# Mutants of a minibinder against a RapZ C-terminal domain-containing protein

The target was a bacterial RapZ C-terminal domain-containing protein.

Target sequence: MQKLTLISFGFKYGIPNANYYFDVSFAKNPARESRWSLFDQPDNAMMDYVLSQPKVEDFINALLPMLDVIITLDDDARIALGCNAGRHRSAIIVEHVASKIRAKGIDVEVIHREWKK

Starting binder sequence: SIYYAFYRLLQVILRFVRRNRRRISERKKRRAREALRRVGRVFGRTTRDDPELQRALKRVIEAIIRELARPNNE

Predicted starting complex, target first:
Amino acid sequence: MQKLTLISFGFKYGIPNANYYFDVSFAKNPARESRWSLFDQPDNAMMDYVLSQPKVEDFINALLPMLDVIITLDDDARIALGCNAGRHRSAIIVEHVASKIRAKGIDVEVIHREWKK
Amino acid sequence: SIYYAFYRLLQVILRFVRRNRRRISERKKRRAREALRRVGRVFGRTTRDDPELQRALKRVIEAIIRELARPNNE
Repeated sequence: MQKLTLISFGFKYGIPNANYYFDVSFAKNPARESRWSLFDQPDNAMMDYVLSQPKVEDFINALLPMLDVIITLDDDARIALGCNAGRHRSAIIVEHVASKIRAKGIDVEVIHREWKK
Repeated sequence: SIYYAFYRLLQVILRFVRRNRRRISERKKRRAREALRRVGRVFGRTTRDDPELQRALKRVIEAIIRELARPNNE
């Protein structure tokens, strides 16, 4: 049984338990834009704002083939992506990556740690 | 750069393989080597303008492939 867990989190709230960690604070923060607040849920415009950034595209393009390796070797890998608050940048990137991996027929558990359960 | 985070991830993978290679099936080892060669091609292209990082990534990828190719009696 193969399982991949992708976790989004905020560094300001501490590091979650995972096998590997990425800091995605390099992405421009949509909460700095006047059209969004810290508490807005990601909409399509916010997702596009984050995902269209060249540094984010480069990161995702590098991460996806790496995840193919990890999934082949480890039946229960946990990977955490963090930004400062953990509500927008990390969550958006995790959802996009999960969507890509699920399109390959692989089960992915997604945990948005800073979102309400 | 973001590729240093991937270099560290590859080091984690190398340690995992060294620890677990005898418990990984030969089929999984072959598939993992194939996937790692694809990673190597991607990183070779994307780090073309940073030869030191490109070499470091290539070395760790090759080390993982070598570990996955070792006979269990070594």

All structures and binding effects described here were computed rather than measured.

## 1. K28V

The K28V mutation, in binder helix 2, was predicted to be neutral. Lys28 had formed a salt bridge with target Asp75, whereas the short, uncharged valine rested against target Thr72. Binder Val42 gained contact with target Pro65, while binder Phe16 and Ile24 lost theirs with target Leu73. These changes may have offset one another, and the starting sequence remained the working design.

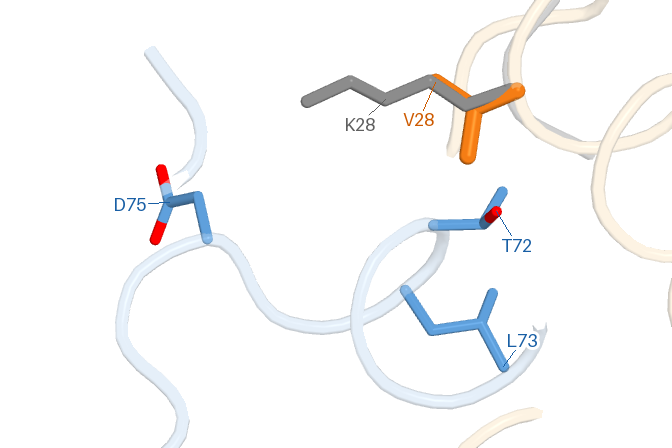
K28V with target Thr72, Leu73 and Asp75, showing the old side chain in gray, the new one in orange and target residues in blue. Here and below, any dashes link polar atoms that lie close in one sampled model; the text follows the consensus of the predictions, so the two can differ.

## 2. F43L

F43L, also in helix 2, was predicted to strengthen binding. Phe43 had packed against Ala62 and Met66 of the target helix, while the smaller leucine only grazed Ala62. On binder helix 1, however, Ala5 gained packing and Arg8 a hydrogen bond, both with target Tyr20. Removing the bulky ring may have let the binder settle more comfortably against the target strand. This mutant became the working design.

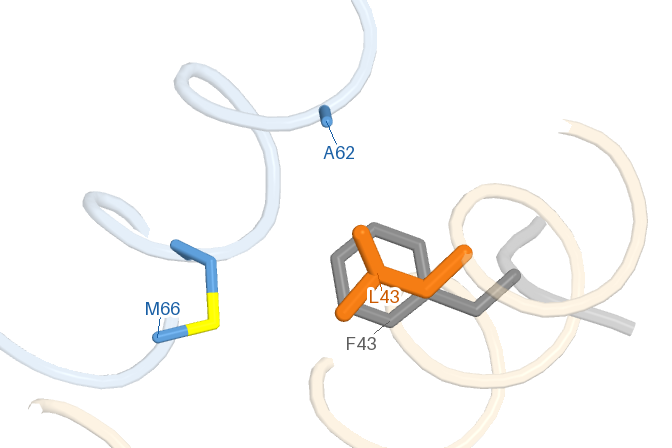
F43L beside target Ala62 and Met66.

## 3. F6L

In helix 1, F6L was computed to be unfavorable. The Phe6 ring had occupied a hydrophobic patch formed by target Phe22, Phe59, Ala62, Leu63 and Met66, of which leucine reached only Met66. Neighboring binder Ala5 also lost its contacts with target Tyr20 and Phe22. Leucine was probably too small to bridge the target's strand and helix here, and Phe6 was retained.

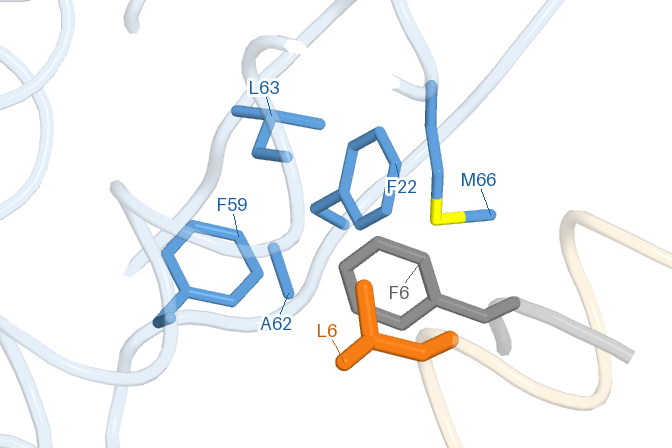
F6L among target Phe22, Phe59, Ala62, Leu63 and Met66.

## 4. V39I

The predicted effect of V39I, in helix 2, was negative. Isoleucine kept the valine's contacts with target Pro65 and Met66 and extended to Val69. Elsewhere, binder Ala5 and Arg8 lost their hydrogen bonds to target Tyr20, although binder Val12 gained contact with it. The added bulk may have shifted the binder at the expense of helix 1. The working design kept Val39.

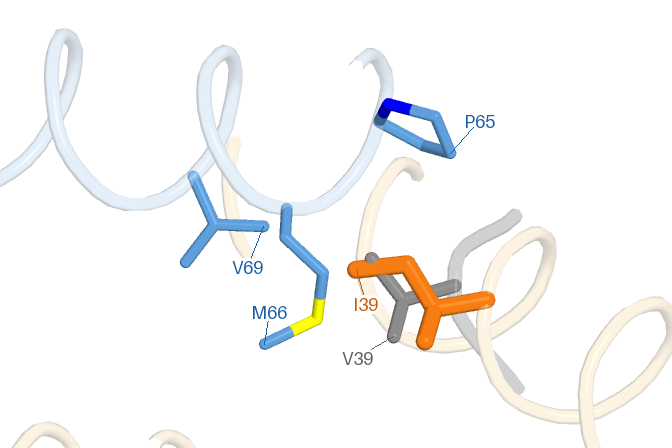
V39I with target Pro65, Met66 and Val69.

## 5. A5G

A5G, in helix 1, was expected to make little difference to binding. Ala5 had touched target Tyr20 and Phe22 and made a backbone hydrogen bond to Tyr20. Glycine had no persistent contact, and binder Arg8 also disengaged from Tyr20. These interactions apparently contributed little in this setting. The mutation was not carried forward.

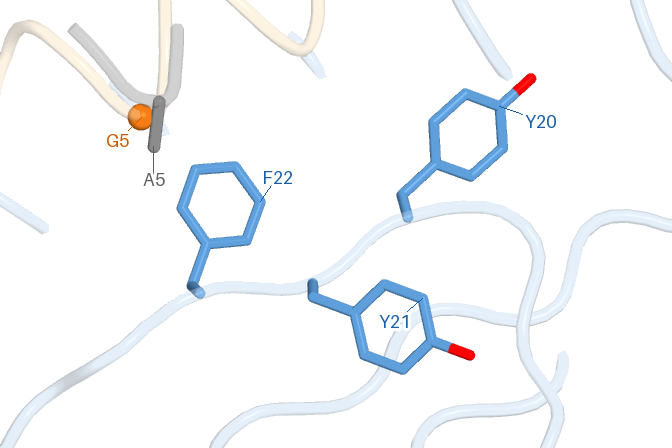
A5G next to target Tyr20, Tyr21 and Phe22.

## 6. Y3L and A5Q

Together, the helix 1 mutations Y3L and A5Q were predicted to be beneficial. Tyr3 had only brushed target Asp58, Phe59 and Ala62, and Leu3 made no lasting contact. Gln5 gave up the alanine's interactions with target Tyr20, but lay against target Phe22 and Asp23 and hydrogen-bonded to the Asp23 backbone. Binder Ile2 reached target Lys55, and binder Val12 replaced Arg8 against target Tyr20.

A long amide side chain suits exposed backbone groups on a strand, which offers a plausible explanation, although neither mutation was tested alone. Both entered the working design.

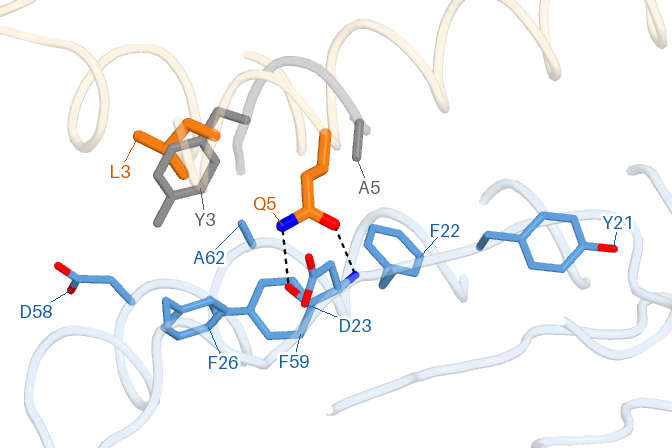
A5Q and Y3L with nearby target residues, including Phe22, Asp23, Asp58, Phe59 and Ala62.

## 7. V42H

V42H, in helix 2, left predicted binding essentially unchanged. Histidine preserved the valine's contact with target Ala62 and added Asn61, while the salt bridge between binder Arg38 and target Asp68 was lost. The site seemed to have room for a larger, more polar residue without rewarding it, so Val42 stayed.

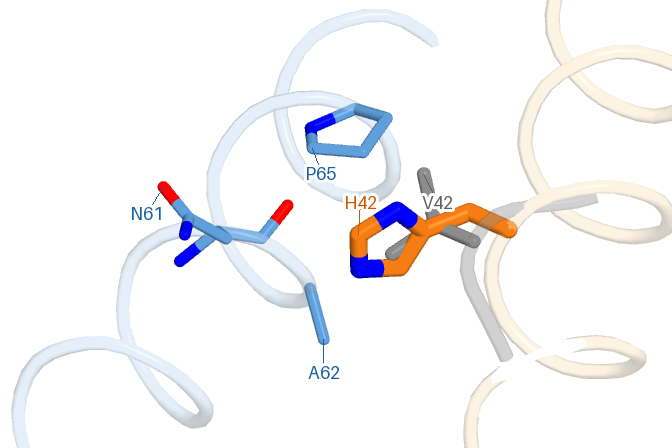
V42H near target Asn61, Ala62 and Pro65.

## 8. L9N

The helix 1 mutation L9N was computed to be favorable. Leu9 had made hydrophobic contacts with target Tyr20, Phe22, Met66 and Ile70. Asparagine kept all but Ile70 and added a hydrogen bond to the backbone of target Tyr21. Binder Ile13 gained target Tyr20 and Met66, binder Thr46 reached target Asp58, and binder Ile2 lost target Phe59.

Placing an amide among hydrophobic groups is usually costly, but a backbone partner on the strand probably repaid that cost. Asn9 was adopted into the working design.

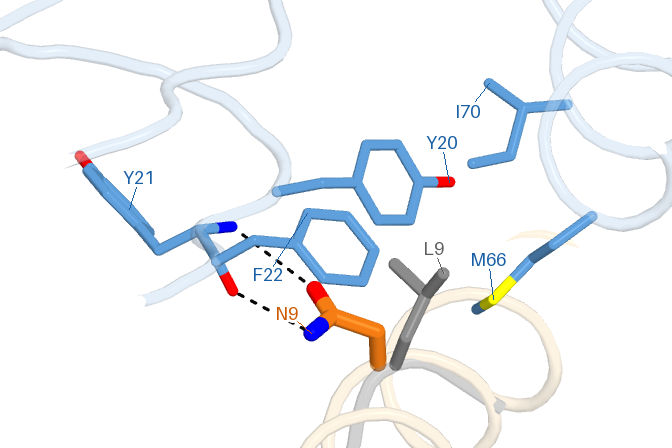
L9N among target Tyr20, Tyr21, Phe22, Met66 and Ile70.

## 9. R31E and V42A

Combining R31E and V42A in helix 2 was predicted to be neutral. Residue 31 only skimmed target Thr72 with either charge, and Ala42 still met target Ala62. Helix 1 lost some packing, including that of binder Asn9 against target Met66, without an evident penalty. Both mutated sites appeared peripheral, and neither change was kept.

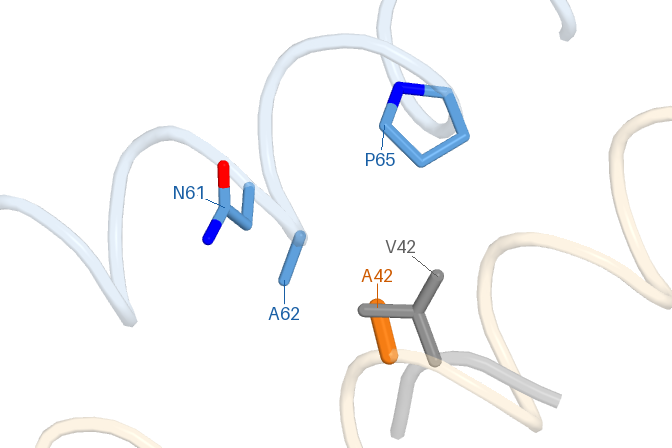
V42A alongside target Asn61, Ala62 and Pro65.

## 10. Q5L and L36Y

The mutant carrying Q5L in helix 1 and L36Y in helix 2 was predicted to weaken binding greatly. Leu5 touched target Asp23 and Phe26, but lost Phe22 and could not reproduce the glutamine's hydrogen bond to the Asp23 backbone. Tyr36 contacted target Val69, as leucine had. Binder Asn9, Ile13 and Ala35 lost contact with target Met66, Val69 and Asp68, respectively.

The missing hydrogen bond, crowding by the tyrosine, or both could have been responsible. The working design retained Gln5 and Leu36.

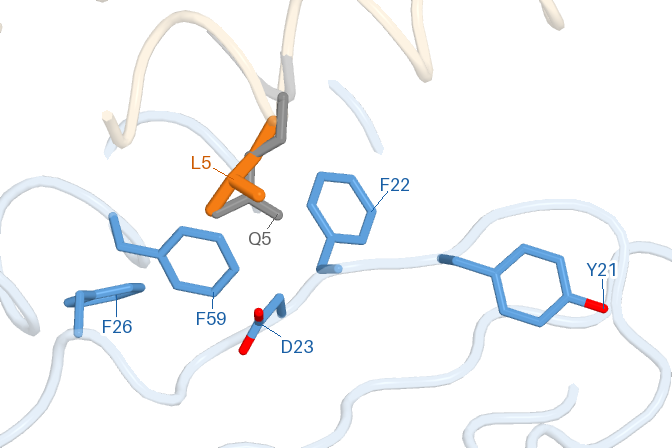
Q5L with target Tyr21, Phe22, Asp23, Phe26 and Phe59.

## 11. R8Q

R8Q, in helix 1, was expected neither to help nor to hurt. Arg8 by now made only glancing contact with target Tyr21, and glutamine found no stable partner. Binder Lys28 also lost its packing against target Thr72. The arginine's length and charge seemed to matter little, and the working design was left as it was.

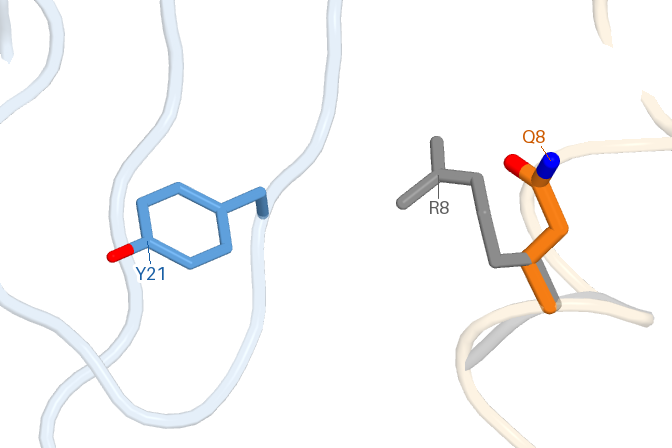
R8Q beside target Tyr21.

## 12. V12A

The computed effect of V12A, in helix 1, was negligible. Alanine still lay against target Tyr20, suggesting that a methyl group was enough to meet this ring. Binder Asn9 lost contact with target Met66, as did binder Thr46 with target Asp58. Val12 was retained.

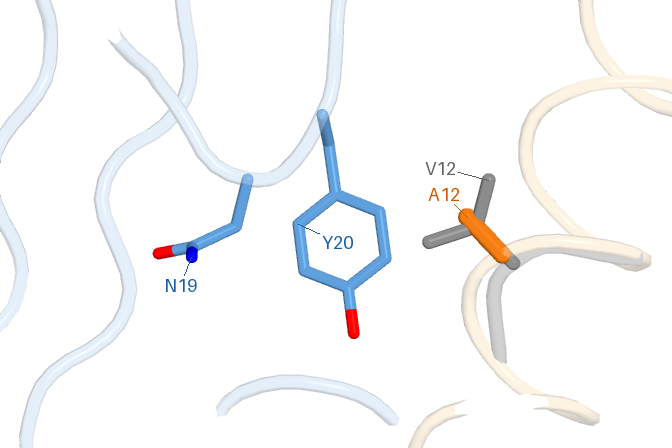
V12A near target Asn19 and Tyr20.

## 13. R31H

Predicted binding was about the same with R31H in helix 2. Where arginine had scarcely reached target Thr72, histidine packed against it and hydrogen-bonded to target Asp68. The salt bridge from binder Lys28 to target Asp75 disappeared, possibly cancelling any gain. The mutation was not adopted.

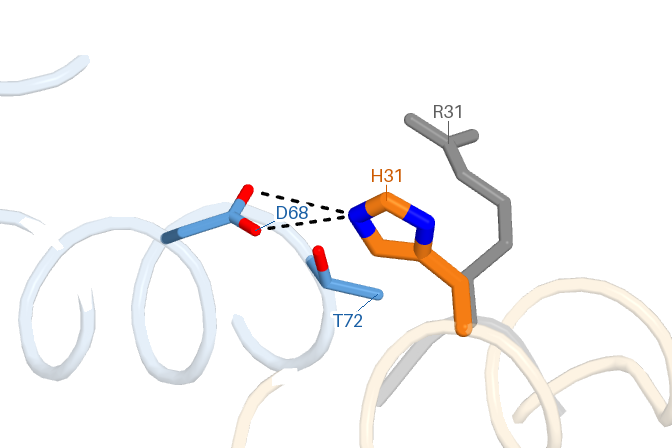
R31H with target Asp68 and Thr72.

## 14. R38M and L68Y

R38M in helix 2, paired with L68Y in helix 3, was predicted to be deleterious. Methionine exchanged the arginine's salt bridge to target Asp68 for packing against target Pro65. Binder Tyr68 leaned on target Leu73, which leucine had only grazed.

Loss of the charge pair may have contributed, but it had also vanished in the neutral V42H mutant, so the contacts did not fully explain the result. Neither mutation could be blamed individually, and both were dropped.

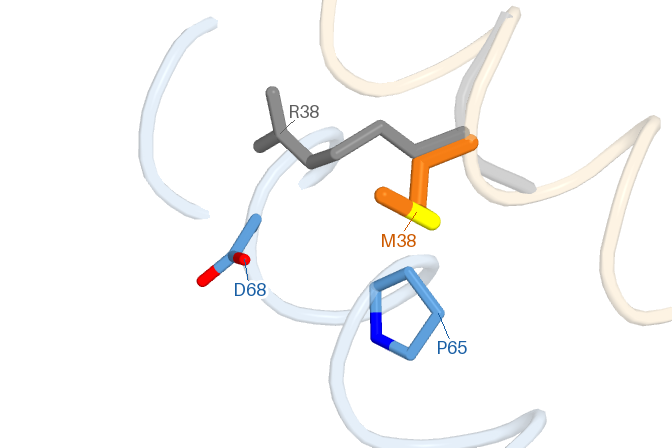
R38M next to target Pro65 and Asp68.

## 15. F16Y and A69R

F16Y in helix 1 and A69R in helix 3 were together computed to be neutral. Tyr16 preserved the ring's packing against target Leu73 and Asp74 and added a hydrogen bond to the Leu73 backbone. Binder residue 69 had no sustained target contact in either form. Binder Leu68 gained contact with target Leu73, while binder Lys28 lost its salt bridge to target Asp75. The working design did not change.

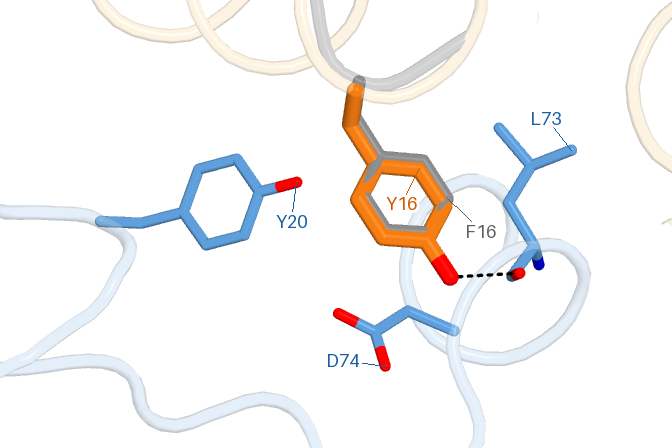
F16Y with target Tyr20, Leu73 and Asp74.

## 16. I2V

I2V, near the start of helix 1, had no appreciable predicted effect. The shorter valine stayed against target Phe26 but no longer reached target Lys55, suggesting that the latter contact was dispensable. Ile2 was kept.

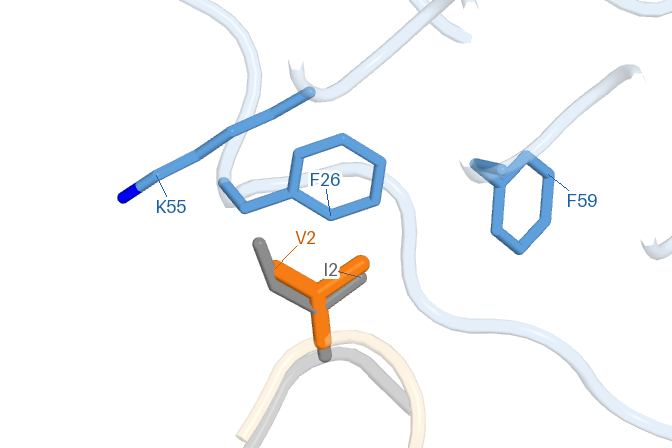
I2V near target Phe26, Lys55 and Phe59.

## 17. I24V

In the loop between helices 1 and 2, I24V was expected to leave binding much as it was. Isoleucine had packed against target Leu73, whereas valine made only marginal contact. Binder Phe16 and Ala32 also covered that leucine, which may explain the tolerance. Ile24 remained in the working design.

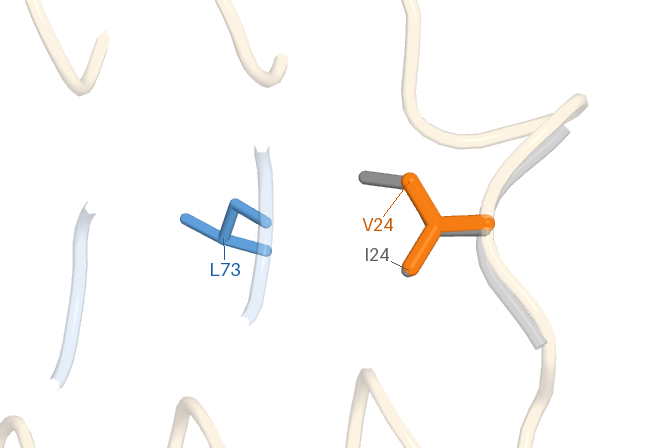
I24V beside target Leu73.

## 18. F16Y and A35F

Pairing F16Y with the helix 2 mutation A35F was predicted to be neutral. Tyr16 again hydrogen-bonded to the backbone of target Leu73. Despite its size, Phe35 contacted the same target residues as alanine, Asp68 and Val69, while binder Arg38 lost its salt bridge to Asp68. The ring seemed to be accommodated without finding a new pocket. Neither mutation was carried forward.

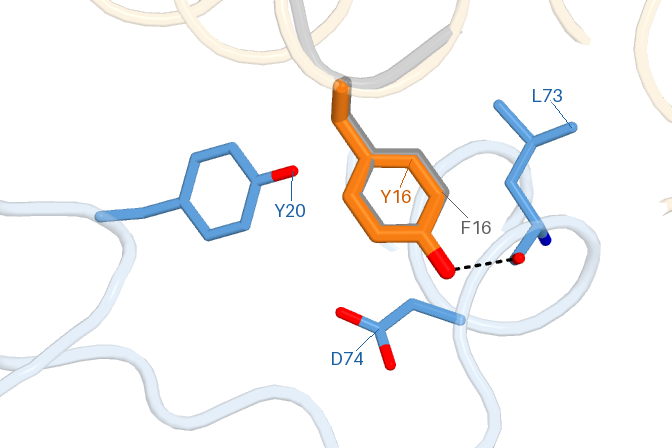
F16Y in the double mutant, with target Tyr20, Leu73 and Asp74.

## 19. F16Y

On its own, F16Y was computed to make little difference to binding. Tyrosine retained the packing against target Leu73 and Asp74 and formed the same hydrogen bond to the Leu73 backbone. That bond may merely have replaced one with water, consistent with the neutral outcome of every mutant containing Tyr16. Phe16 was retained.

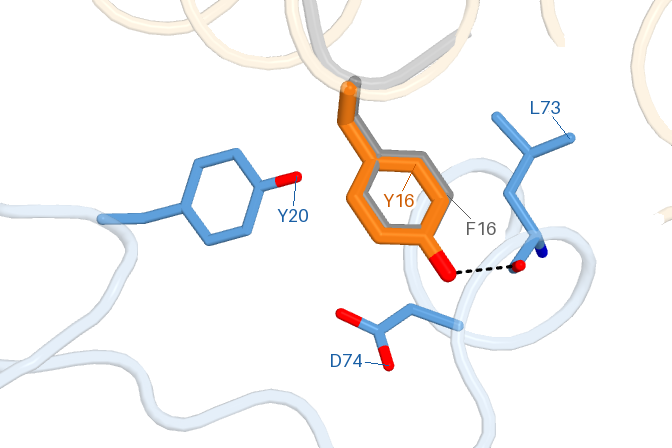
F16Y alone, with target Tyr20, Leu73 and Asp74.

## Final design and predicted preferences

The best design of the series carried Y3L, A5Q, L9N and F43L. Its predicted binding was far more favorable than that of the starting design, and its interface was modelled with confidence.

Final binder sequence: SILYQFYRNLQVILRFVRRNRRRISERKKRRAREALRRVGRVLGRTTRDDPELQRALKRVIEAIIRELARPNNE

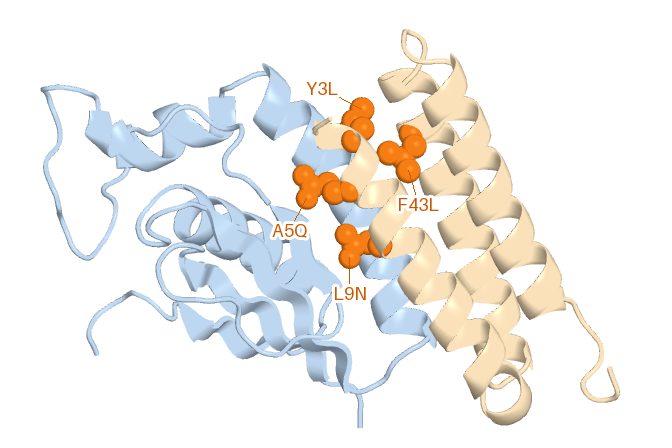
The final complex, with the target in pale blue, the binder in pale orange and side chains that differ from the start as orange spheres.

The predictions favored a binder that combined hydrophobic packing along the target helix with hydrogen bonds to the neighboring strand. An aromatic ring at binder position 6 filled the patch around target Phe22, Phe59 and Met66, while binder Leu10, Ile13, Leu36 and Val39 covered the surface around target Met66 and Val69. Amide side chains at binder positions 9 and 5 engaged the backbone of target Tyr21 and Asp23, respectively. The evidence was direct for Asn9, whereas that for Gln5 came only from double mutants.

Against the target helix, moderate size was preferred, with valine over isoleucine at binder position 39 and leucine over phenylalanine at 43. Binder positions 2, 8, 12, 16, 24, 28, 31, 35 and 42 tolerated the substitutions tried, and extra hydrogen bonds from 16 or 31 brought no predicted gain. The predictions argued against shrinking Phe6, enlarging Val39, pairing R38M with L68Y and, most strongly, combining the loss of the Gln5 amide with a bulky tyrosine at position 36.